Designing a minibinder against a Paenibacillus DUF4262 protein

The target is a DUF4262 domain-containing protein from Paenibacillus: MQNRLKQVQEFKEKCIQKYGFYVDLAPSEGKDQCNYHTHGVLESFGHLDLQIVFPIDPKIAGALFHSVVDEIRKGQVFQAGVEYFGMVADPNMPMIFKEVWETDRKVLRMLIPDRKGIVPGKQGCDPVFDVQWRE

The starting design is a 70-residue minibinder: MEEYEEEVYANSSDSEFNGEKGRDVFLVYRIDDDIFLGIEGYFNEDDELVEEFTFILEMTDAELRRFLEQ

Predicted starting complex, target first:
Amino acid sequence: MQNRLKQVQEFKEKCIQKYGFYVDLAPSEGKDQCNYHTHGVLESFGHLDLQIVFPIDPKIAGALFHSVVDEIRKGQVFQAGVEYFGMVADPNMPMIFKEVWETDRKVLRMLIPDRKGIVPGKQGCDPVFDVQWRE
Amino acid sequence: MEEYEEEVYANSSDSEFNGEKGRDVFLVYRIDDDIFLGIEGYFNEDDELVEEFTFILEMTDAELRRFLEQ
């Protein structure tokens, strides 16, 4: 068997070469046990790397990250606190971003709206979704 | 989709996209004690891989099980 560290590095390099970033998933401490984050977006495109701290299906998380990065590649710069539409399938559902500090870097957290379209941090957001707003 | 030595989870389900039938696949392989590779793929009716997402999963076996039970 080849060196396991080499296998992990190989996977990362393939993703960077193909997409400009890779996705890491780690257990979340009290944030619904999911913490997806990108690596490489900053180095590849000059934009903050992205994060999702909500327990969504990998298919959905992957689609969201690639959709957002596709807009970044087109020149979109996502700003914290601004609502953006067209990032999810439902055109009436907004997405808002929040800058957060993770360990050794700043990232832009993608906040998933509740089923009524209310984004975390706004009054009336379902508490299950609103926890994404916390540090 | 590449195959790796130690597959620890596999799920496949029929799906439709834009009215066309296809198949969603999620595979997890162990790379090291607390490191897994998750591969999400969508195959169309002709068994062609249309979409693929790769995730590096940094978690223990117990954490992985809880993640997969969602």
């Amino acid at each position: 068997m080849q060196n396991r560290l080499k296998q992990v590095q190989e996977f990362k390099e393939k993703c960077i070469q193909k997409y400009g970033f890779y996705v890491d998933l780690a257990p979340s401490e009290g944030k619904d046990q999911c913490n997806y984050h990108t690596h490489g977006v900053l180095e590849s495109f000059g934009h903050l790397d992205l994060q999702i701290v909500f327990p969504i299906d990998p298919k959905i998380a992957g689609a969201l990250f690639h959709s957002v990065v596709d807009e970044i590649r087109k020149g979109q710069v996502f700003q914290a606190g601004v609502e953006y539409f067209g990032m999810v399938a439902d055109p009436n559902m907004p997405m808002i971003f929040k800058e957060v500090w993770e360990t050794d870097r700043k990232v832009l957290r993608m906040l998933i709206p509740d089923r009524k379209g209310i984004v975390p941090g706004k009054q009336g957001c379902d508490p299950v979704f609103d926890v994404q707003w916390r540090e | 989709m590449e195959e790796y030595e130690e597959e620890v989870y596999a799920n496949s389900s029929d799906s439709e996209f834009n009215g066309e039938k296809g198949r969603d696949v999620f595979l997890v392989y162990r790379i090291d004690d607390d490191i897994f590779l998750g591969i999400e793929g969508y195959f169309n009716e002709d068994d062609e891989l249309v979409e693929e997402f790769t995730f590096i999963l940094e978690m223990t076996d117990a954490e992985l099980r809880r993640f997969l039970e969602q």

The site centres on a target strand running from Tyr22 to Pro27, which pairs through backbone hydrogen bonds with the binder's fourth strand and the loop after it. It also takes in the target's first helix, bearing Arg4, Val8, Phe11 and Lys14, and another helix bearing Pro58, Lys59, Gly62 and His66, just after the acidic Asp57. All structures and binding outcomes here come from computation, and none has been measured.

Mutations are always in the binder. Each mutant is built on and compared with the current lead, the best design so far, beginning with the starting design.

1. Problem: Binder Glu2 forms a salt bridge with target Lys14. In the binder's helix, Arg66 has no steady partner, while Phe67 rests against target Leu25, Cys34 and Pro58. Is Glu2Asp/Arg66Met/Phe67Leu predicted to bind worse than the starting design? Solution: Yes, far worse, with no reliable bound arrangement. Leucine may underfill the hydrophobic patch that the ring covers, though the three effects cannot be separated.

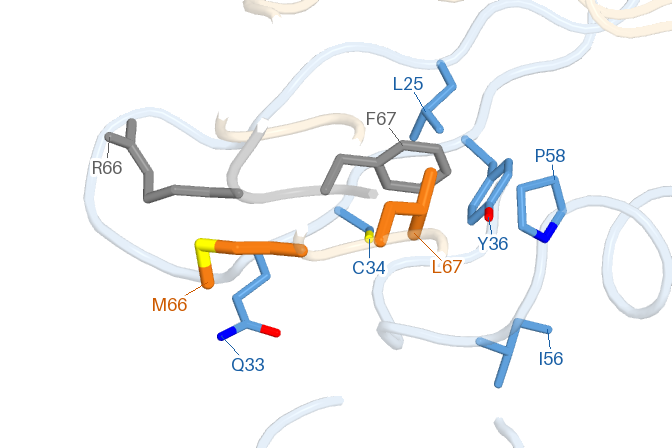
Phe67Leu and Arg66Met near target Leu25, Cys34, Tyr36 and Pro58, with old side chains gray, new ones orange and target residues blue. The close-ups each come from a single predicted structure, whose polar contacts are dashed; the text goes by what most predictions agree on, which may be fewer bonds.

2. Problem: Asp32, on the binder's second strand, pairs with the charge of target Arg4. Phe53, on its fourth, lies across target Lys59, Gly62, Ala63 and His66. If you try Asp32Leu/Phe53Tyr, what outcome do you anticipate? Solution: A predicted improvement, and this mutant becomes the current lead. Leu32 trades the salt bridge for packing against target Arg4 and Leu5, while Tyr53 keeps the same neighbours. Extra nonpolar contact is a plausible cause, but either mutation could be responsible.

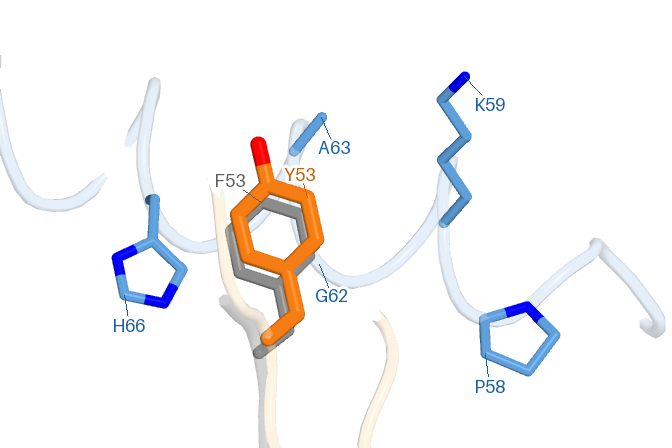
Phe53Tyr with target Lys59, Gly62, Ala63 and His66.

3. Problem: Binder Ser15, on the first strand, grazes target Lys59. Binder Glu40, on the third, touches that lysine near the like charge of target Asp57, and binder loop residue Met59 covers target Leu25 and Pro27. Would Ser15Tyr/Glu40Lys/Met59Lys disrupt binding? Solution: Yes, predicted binding is severely disrupted, and no convincing complex forms. One new lysine may repel target Lys59, while the other may put charge on a hydrophobic surface.

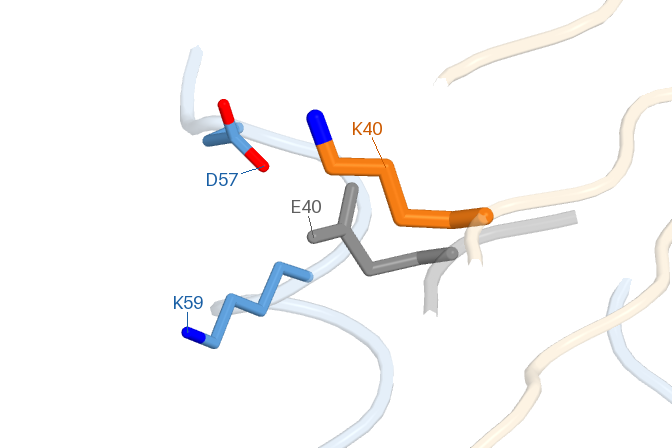
Glu40Lys beside target Asp57 and Lys59.

4. Problem: Binder Leu32 touches target Arg4 and Leu5, while binder Ser15 and Glu40 sit by target Lys59. Suppose Ser15Gln/Leu32Tyr/Glu40Trp were present. Would this be a poorer binder? Solution: No, it is predicted to be about as good, so the current lead stays. Tyr32 also reaches target Met1. Trp40 leans on target Lys59 and Gln15 skims it, but binder Asp24 stops packing there, so gains and losses may cancel.

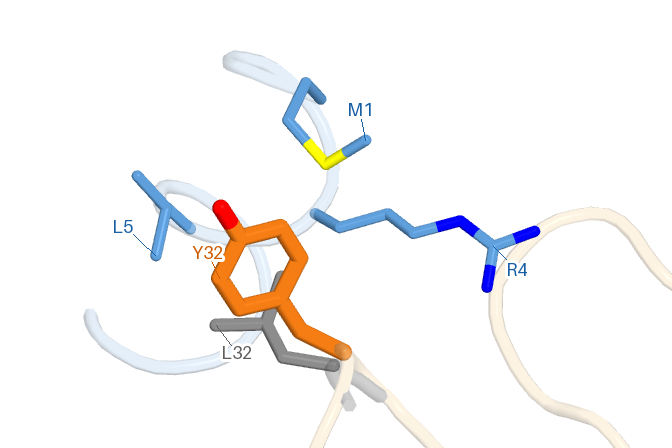
Leu32Tyr with target Met1, Arg4 and Leu5.

5. Problem: In the binder's strands, Asp24 forms a salt bridge with target Lys59, which binder Tyr42 brushes. Binder Ile56 pairs with the target strand and nestles against target Phe11, Lys12 and Tyr22. Up, down or flat: binding after Asp24Glu/Tyr42Val/Ile56Asn? Solution: Far down, in the prediction. Asn56 keeps the backbone pairing and hydrogen-bonds to target Asp24, but loses isoleucine's packing partners, a likely cost. Val42 meets target Lys59, and Glu24 keeps the salt bridge while approaching target Asp57, which may repel it.

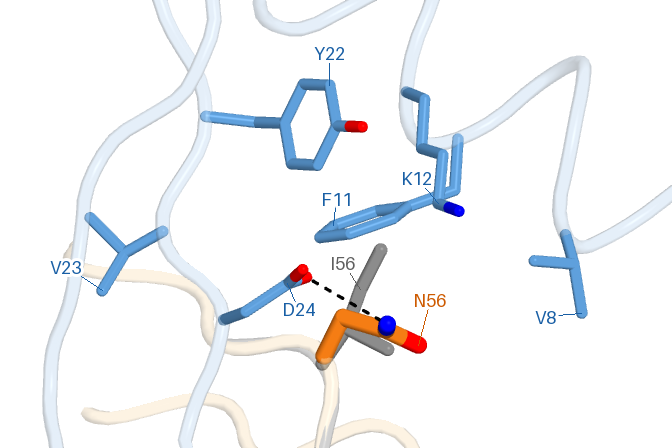
Ile56Asn among target Phe11, Lys12, Tyr22 and Asp24.

6. Problem: Tyr4, in the binder's opening loop, touches target Gln7, and binder Ser15 and Glu40 adjoin target Lys59. Is Tyr4Asp/Ser15Asn/Glu40Leu worse at binding than the current lead? Solution: Yes, it is predicted to be worse. Leu40 contacts target Pro58 and Lys59, but Asp4 only grazes target Arg4, and Asn15 remains peripheral. Losing the tyrosine's packing may outweigh any relief from removing the charge at position 40.

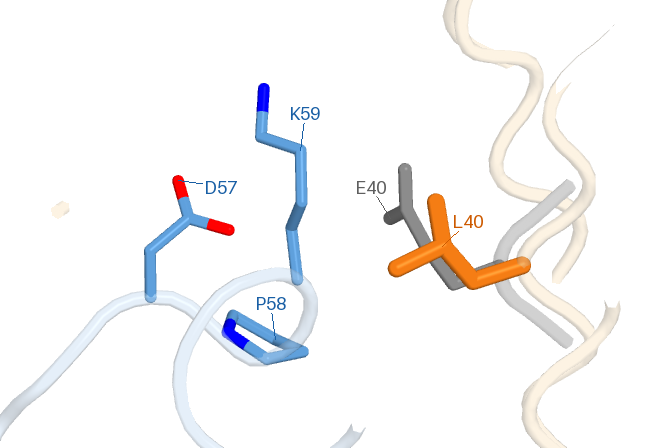
Glu40Leu near target Asp57, Pro58 and Lys59.

7. Problem: Binder loop residue Glu58 lies against target Asp24 despite their like charges, and its backbone bonds to target Leu25. Binder Leu32 meets target Arg4 and Leu5, and binder Glu40 meets target Lys59. What do you anticipate from Leu32Val/Glu40Asp/Glu58Ile? Solution: A large predicted decline, with the binder finding no dependable position. Isoleucine, branched close to the backbone, might strain the pairing loop, but there are no trustworthy contacts to test this idea.

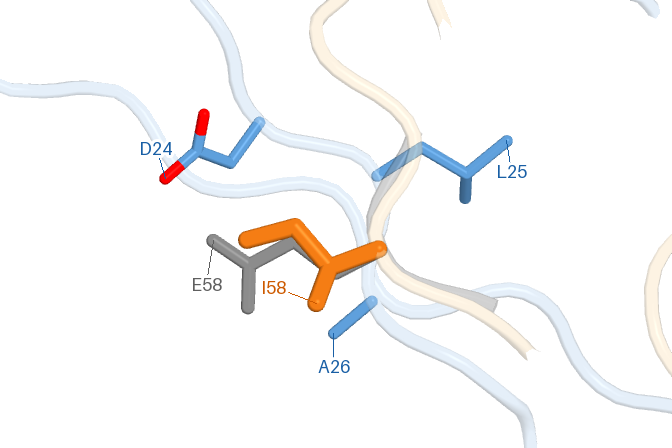
Glu58Ile beside target Asp24, Leu25 and Ala26.

8. Problem: Binder Ile56 fits against target Phe11, Lys12 and Tyr22, and binder Met59 against target Leu25 and Pro27. Would Ile56Tyr/Met59Ser disrupt binding? Solution: Yes, modelled binding suffers badly, and the binder's placement becomes uncertain. Tyrosine may be too bulky for isoleucine's space, and serine too small and polar to replace methionine.

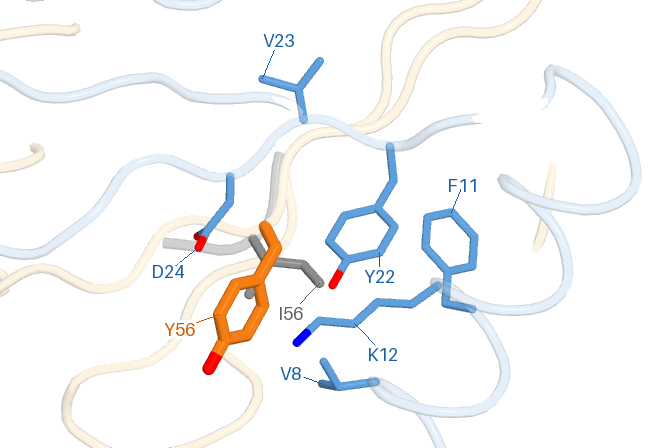
Ile56Tyr among target Val8, Phe11, Lys12 and Tyr22.

9. Problem: Binder Glu40 still touches target Lys59 close to target Asp57. Suppose Glu40Tyr alone were present. Would this be a poorer binder? Solution: No, it is predicted to be a better one, and it becomes the current lead. Tyr40 lies against target Lys59, which also gains packing from binder Phe17 and a backbone hydrogen bond from binder Glu16. The neutral ring probably covers the lysine's hydrocarbon stem without repelling the neighbouring aspartate.

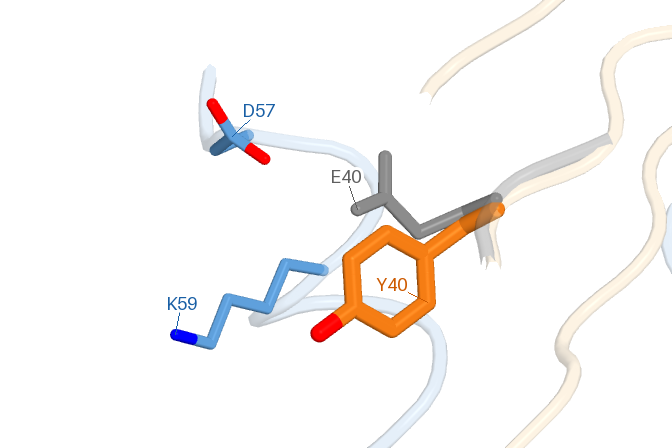
Glu40Tyr beside target Asp57 and Lys59.

10. Problem: Binder Glu2 makes both packing contact and a salt bridge with target Lys14. Up, down or flat: binding after Glu2Ile? Solution: Flat, as computed, and the mutation is not kept. Ile2 moves to target Gln7 and Val8, and binder Glu3 and Glu5 gain contacts on that helix, while binder Tyr4, Glu16 and Ile56 give up contacts. The opening loop seems able to exchange one arrangement for another of similar value.

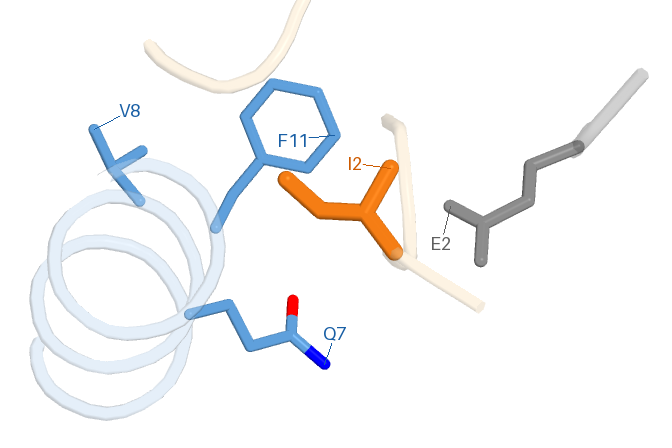
Glu2Ile near target Gln7, Val8 and Phe11, with the old binder laid onto the new pose.

11. Problem: Leu27, on the binder's second strand, makes no lasting contact with the target. Is Leu27Thr worse at binding than the current lead? Solution: No, it is predicted to be equivalent, and the lead is unchanged. Thr27 also stays clear of the target. Binder Glu16 and Phe17 let go of target Lys59, which suggests that those contacts contribute little.

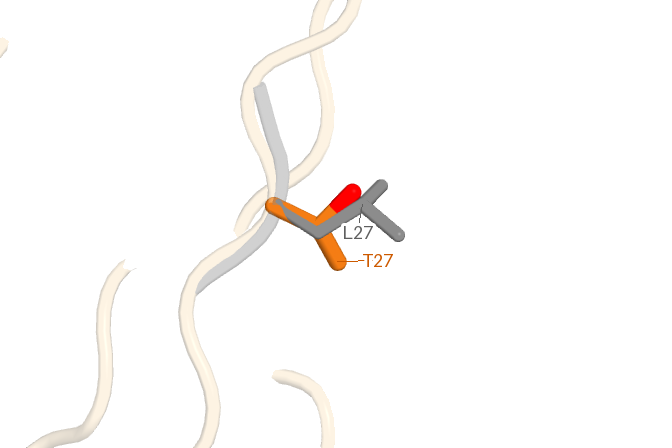
Leu27Thr, with no target residue near enough to draw.

12. Problem: In the binder's strands, Leu37 touches target Phe11 and Leu57 touches target Leu25. Binder Met59 spans target Leu25 and Pro27. If you try Leu37Ile/Leu57Val/Met59Phe, what do you expect? Solution: An improvement in predicted binding, and all three mutations enter the current lead. Ile37 and Val57 keep their partners, Phe59 adds target Ala26, and binder Glu52 gains a salt bridge with target Lys18. The broad ring may cover this nonpolar stretch better, although its contribution is not isolated.

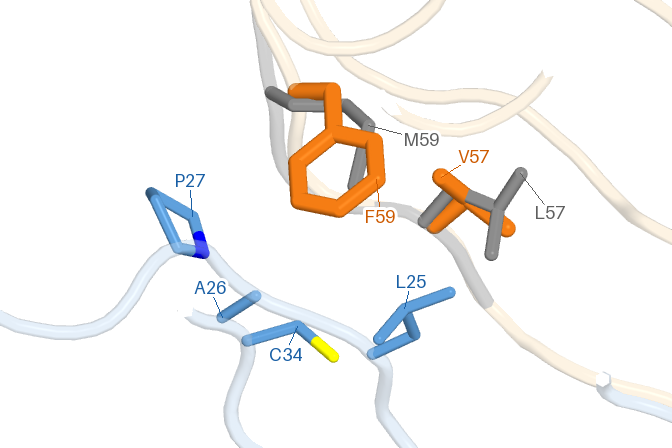
Met59Phe and Leu57Val with target Leu25, Ala26, Pro27 and Cys34.

13. Problem: Glu63, in the binder's helix, rests on target Pro27. Would Glu63Val disrupt binding? Solution: Yes, predicted binding falls steeply, leaving no credible docked structure. The modest original contact does not explain so large an effect. Valine is a poor helix former, so it may unsettle the helix that carries binder Phe67.

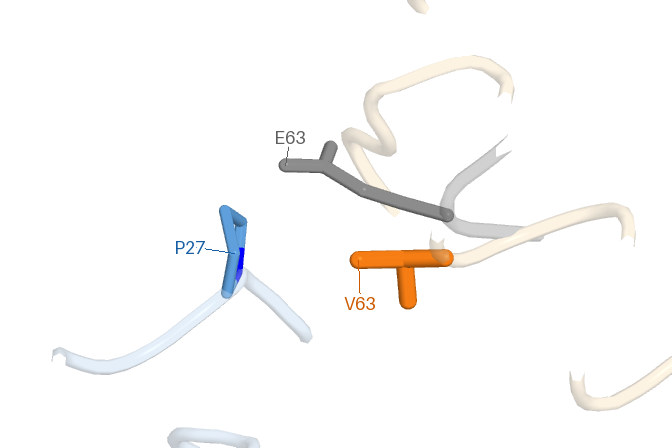
Glu63Val beside target Pro27, with the mutant laid onto the earlier design's pose.

14. Problem: Binder Tyr40 lies along target Lys59. Suppose Tyr40Thr were present. Would this be a poorer binder? Solution: Yes, a poorer one by prediction. Thr40 touches target Pro58 and Lys59, and binder Glu51 gains a salt bridge to that lysine, but the bridges to target Lys14 and Lys18 disappear. Being uncharged is apparently not enough to match tyrosine, whose larger surface may matter.

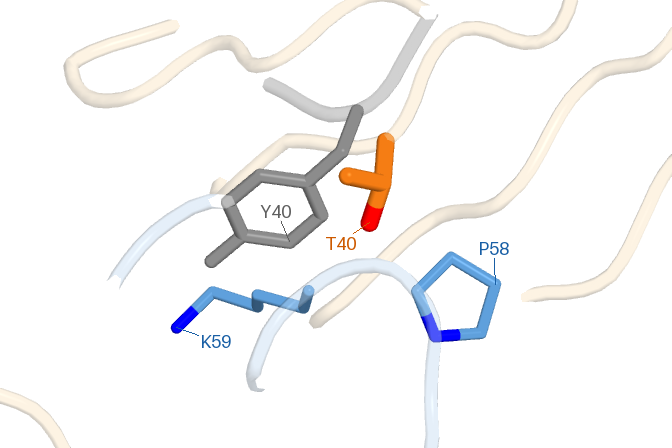
Tyr40Thr with target Pro58 and Lys59.

15. Problem: Binder Ser15 skims target Lys59, and binder loop residue Asp46 has no regular target partner. Binder Glu58 bonds to the backbone of target Leu25, near target Asp24. Up, down or flat: binding after Ser15Gly/Asp46Lys/Glu58Phe? Solution: Sharply down, as modelled, with no well-defined complex. Glycine could loosen the first strand, or phenylalanine could disturb the pairing loop, but the cause is unresolved.

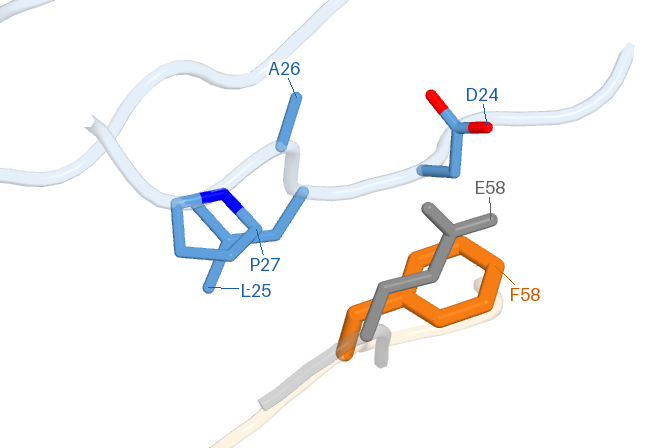
Glu58Phe alongside target Asp24 through Pro27.

16. Problem: Binder Glu7, in the opening loop, lacks a steady target contact, while binder Glu58 pairs with target Leu25. Is Glu7Leu/Glu58Phe worse at binding than the current lead? Solution: Yes, it is predicted to be much worse. Leu7 remains unengaged, and Phe58 keeps the backbone bond while pressing on target Asp24. However, binder Phe59 loses target Ala26 and binder Glu63 loses target Pro27. Replacing an apparently unfavourable charge may thus displace useful neighbours.

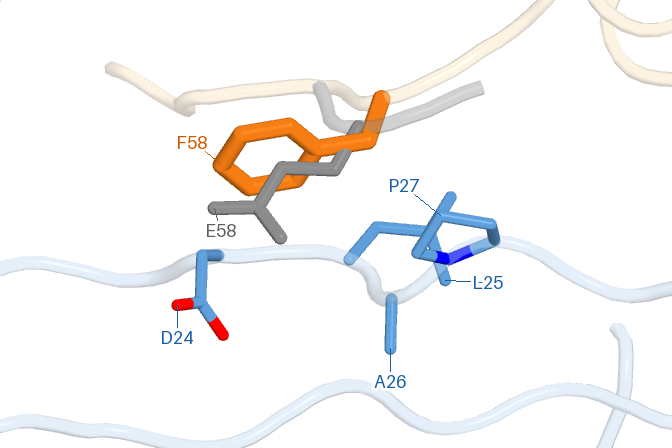
Glu58Phe with target Asp24, Leu25, Ala26 and Pro27.

17. Problem: On the binder's fourth strand, Glu52 bridges to target Lys18, and Phe55 sits among target Val23, Tyr36, Pro58 and Gly62. What outcome do you anticipate from Glu52Thr/Phe55Tyr? Solution: Essentially no predicted change, and neither mutation is kept. Thr52 gives up the bridge and only brushes target Tyr19, while Tyr55 hydrogen-bonds to the backbone of target Pro58 and Gly62. These changes may offset each other, or both may be minor.

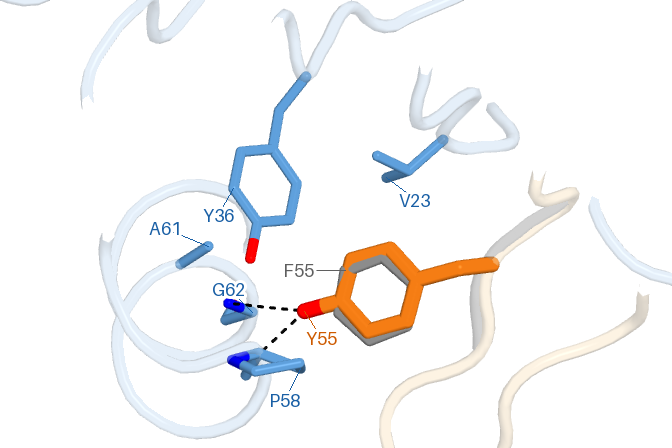
Phe55Tyr among target Val23, Tyr36, Pro58 and Gly62.

18. Problem: Ile31, on the binder's second strand, contacts target Arg4 and Val8, with a backbone hydrogen bond to the arginine. Binder Asp24 pairs with target Lys59, and binder Glu63 touches target Pro27. Would Asp24Glu/Ile31Met/Glu63Ser disrupt binding? Solution: Yes, greatly in the prediction, and the binder shifts. Met31 moves to target Leu5, Glu24 keeps its bridge but nears target Asp57, and Ser63 still meets the proline. Binder Phe17 and Tyr29 gain contacts while binder Glu2, Phe26 and Leu32 lose some, suggesting a poorer fit across the site.

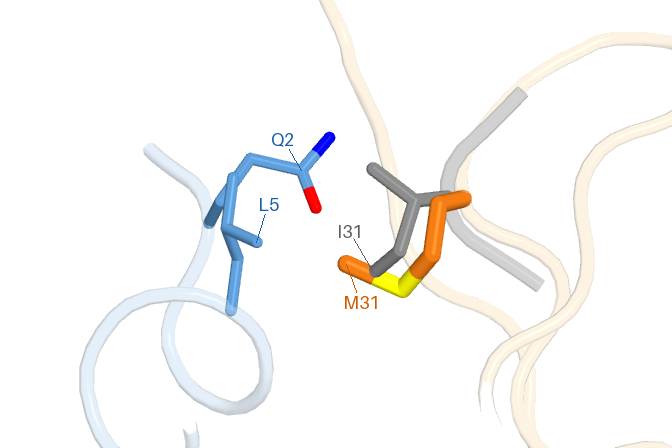
Ile31Met near target Gln2 and Leu5, with the old binder laid onto the new pose.

19. Problem: Binder Ile37 touches target Phe11, and binder Tyr40 covers target Lys59, which binder Ser15 just reaches. Suppose Ser15Gly/Ile37Met/Tyr40Arg were present. Would this be a poorer binder? Solution: Yes, it is expected to be far poorer, and no settled binding mode emerges. Arginine may repel target Lys59, though the other two mutations could share the blame.

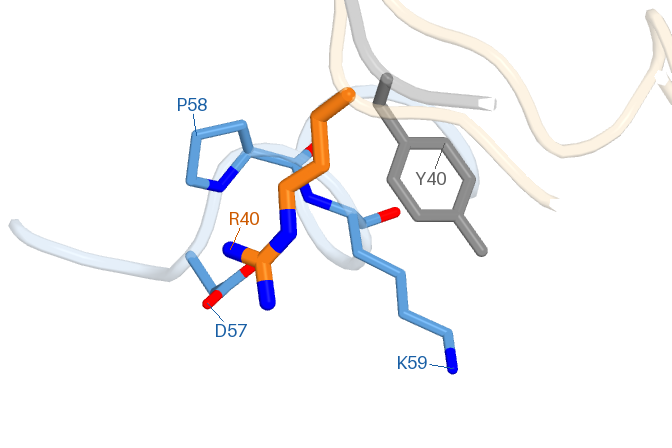
Tyr40Arg near target Asp57, Pro58 and Lys59, with the mutant laid onto the earlier design's pose.

The best design overall is mutant 12, which carries Asp32Leu/Leu37Ile/Glu40Tyr/Phe53Tyr/Leu57Val/Met59Phe and is predicted to bind far better than the starting design, with a confidently modelled interface.

Its sequence is: MEEYEEEVYANSSDSEFNGEKGRDVFLVYRILDDIFIGIYGYFNEDDELVEEYTFIVEFTDAELRRFLEQ

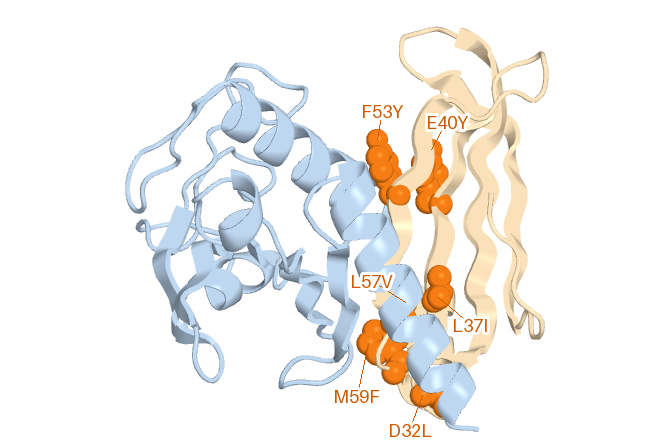
The final complex, with the target pale blue, the binder pale orange and side chains that differ from the start as orange spheres.

The predictions favour a binder that pairs its backbone with target Val23 and Leu25, through positions 56 and 58, and surrounds that pairing with hydrophobic side chains. Binder Ile56 and Ile37 meet target Phe11, while binder Val57, Phe59 and Phe67 gather around target Leu25. Aromatic rings at binder positions 53 and 55 cover the helix around target Gly62, and binder Ile31 and Leu32 supply nonpolar contact near target Arg4.

At target Lys59, the favoured partners are binder Asp24 for the salt bridge and binder Tyr40 for packing. That tyrosine is the only improvement traced to a single mutation. Mutants with lysine, arginine or aspartate there fare badly, though each also carries other changes.

The predictions argue against valine at binder position 63 and, less directly, against polar side chains at 59, replacing Ile56, or lengthening binder Asp24. They also favour keeping binder Glu58 despite its acidic neighbour, since every mutant that makes it hydrophobic does far worse. Binder positions 2, 27 and 52 appear more forgiving.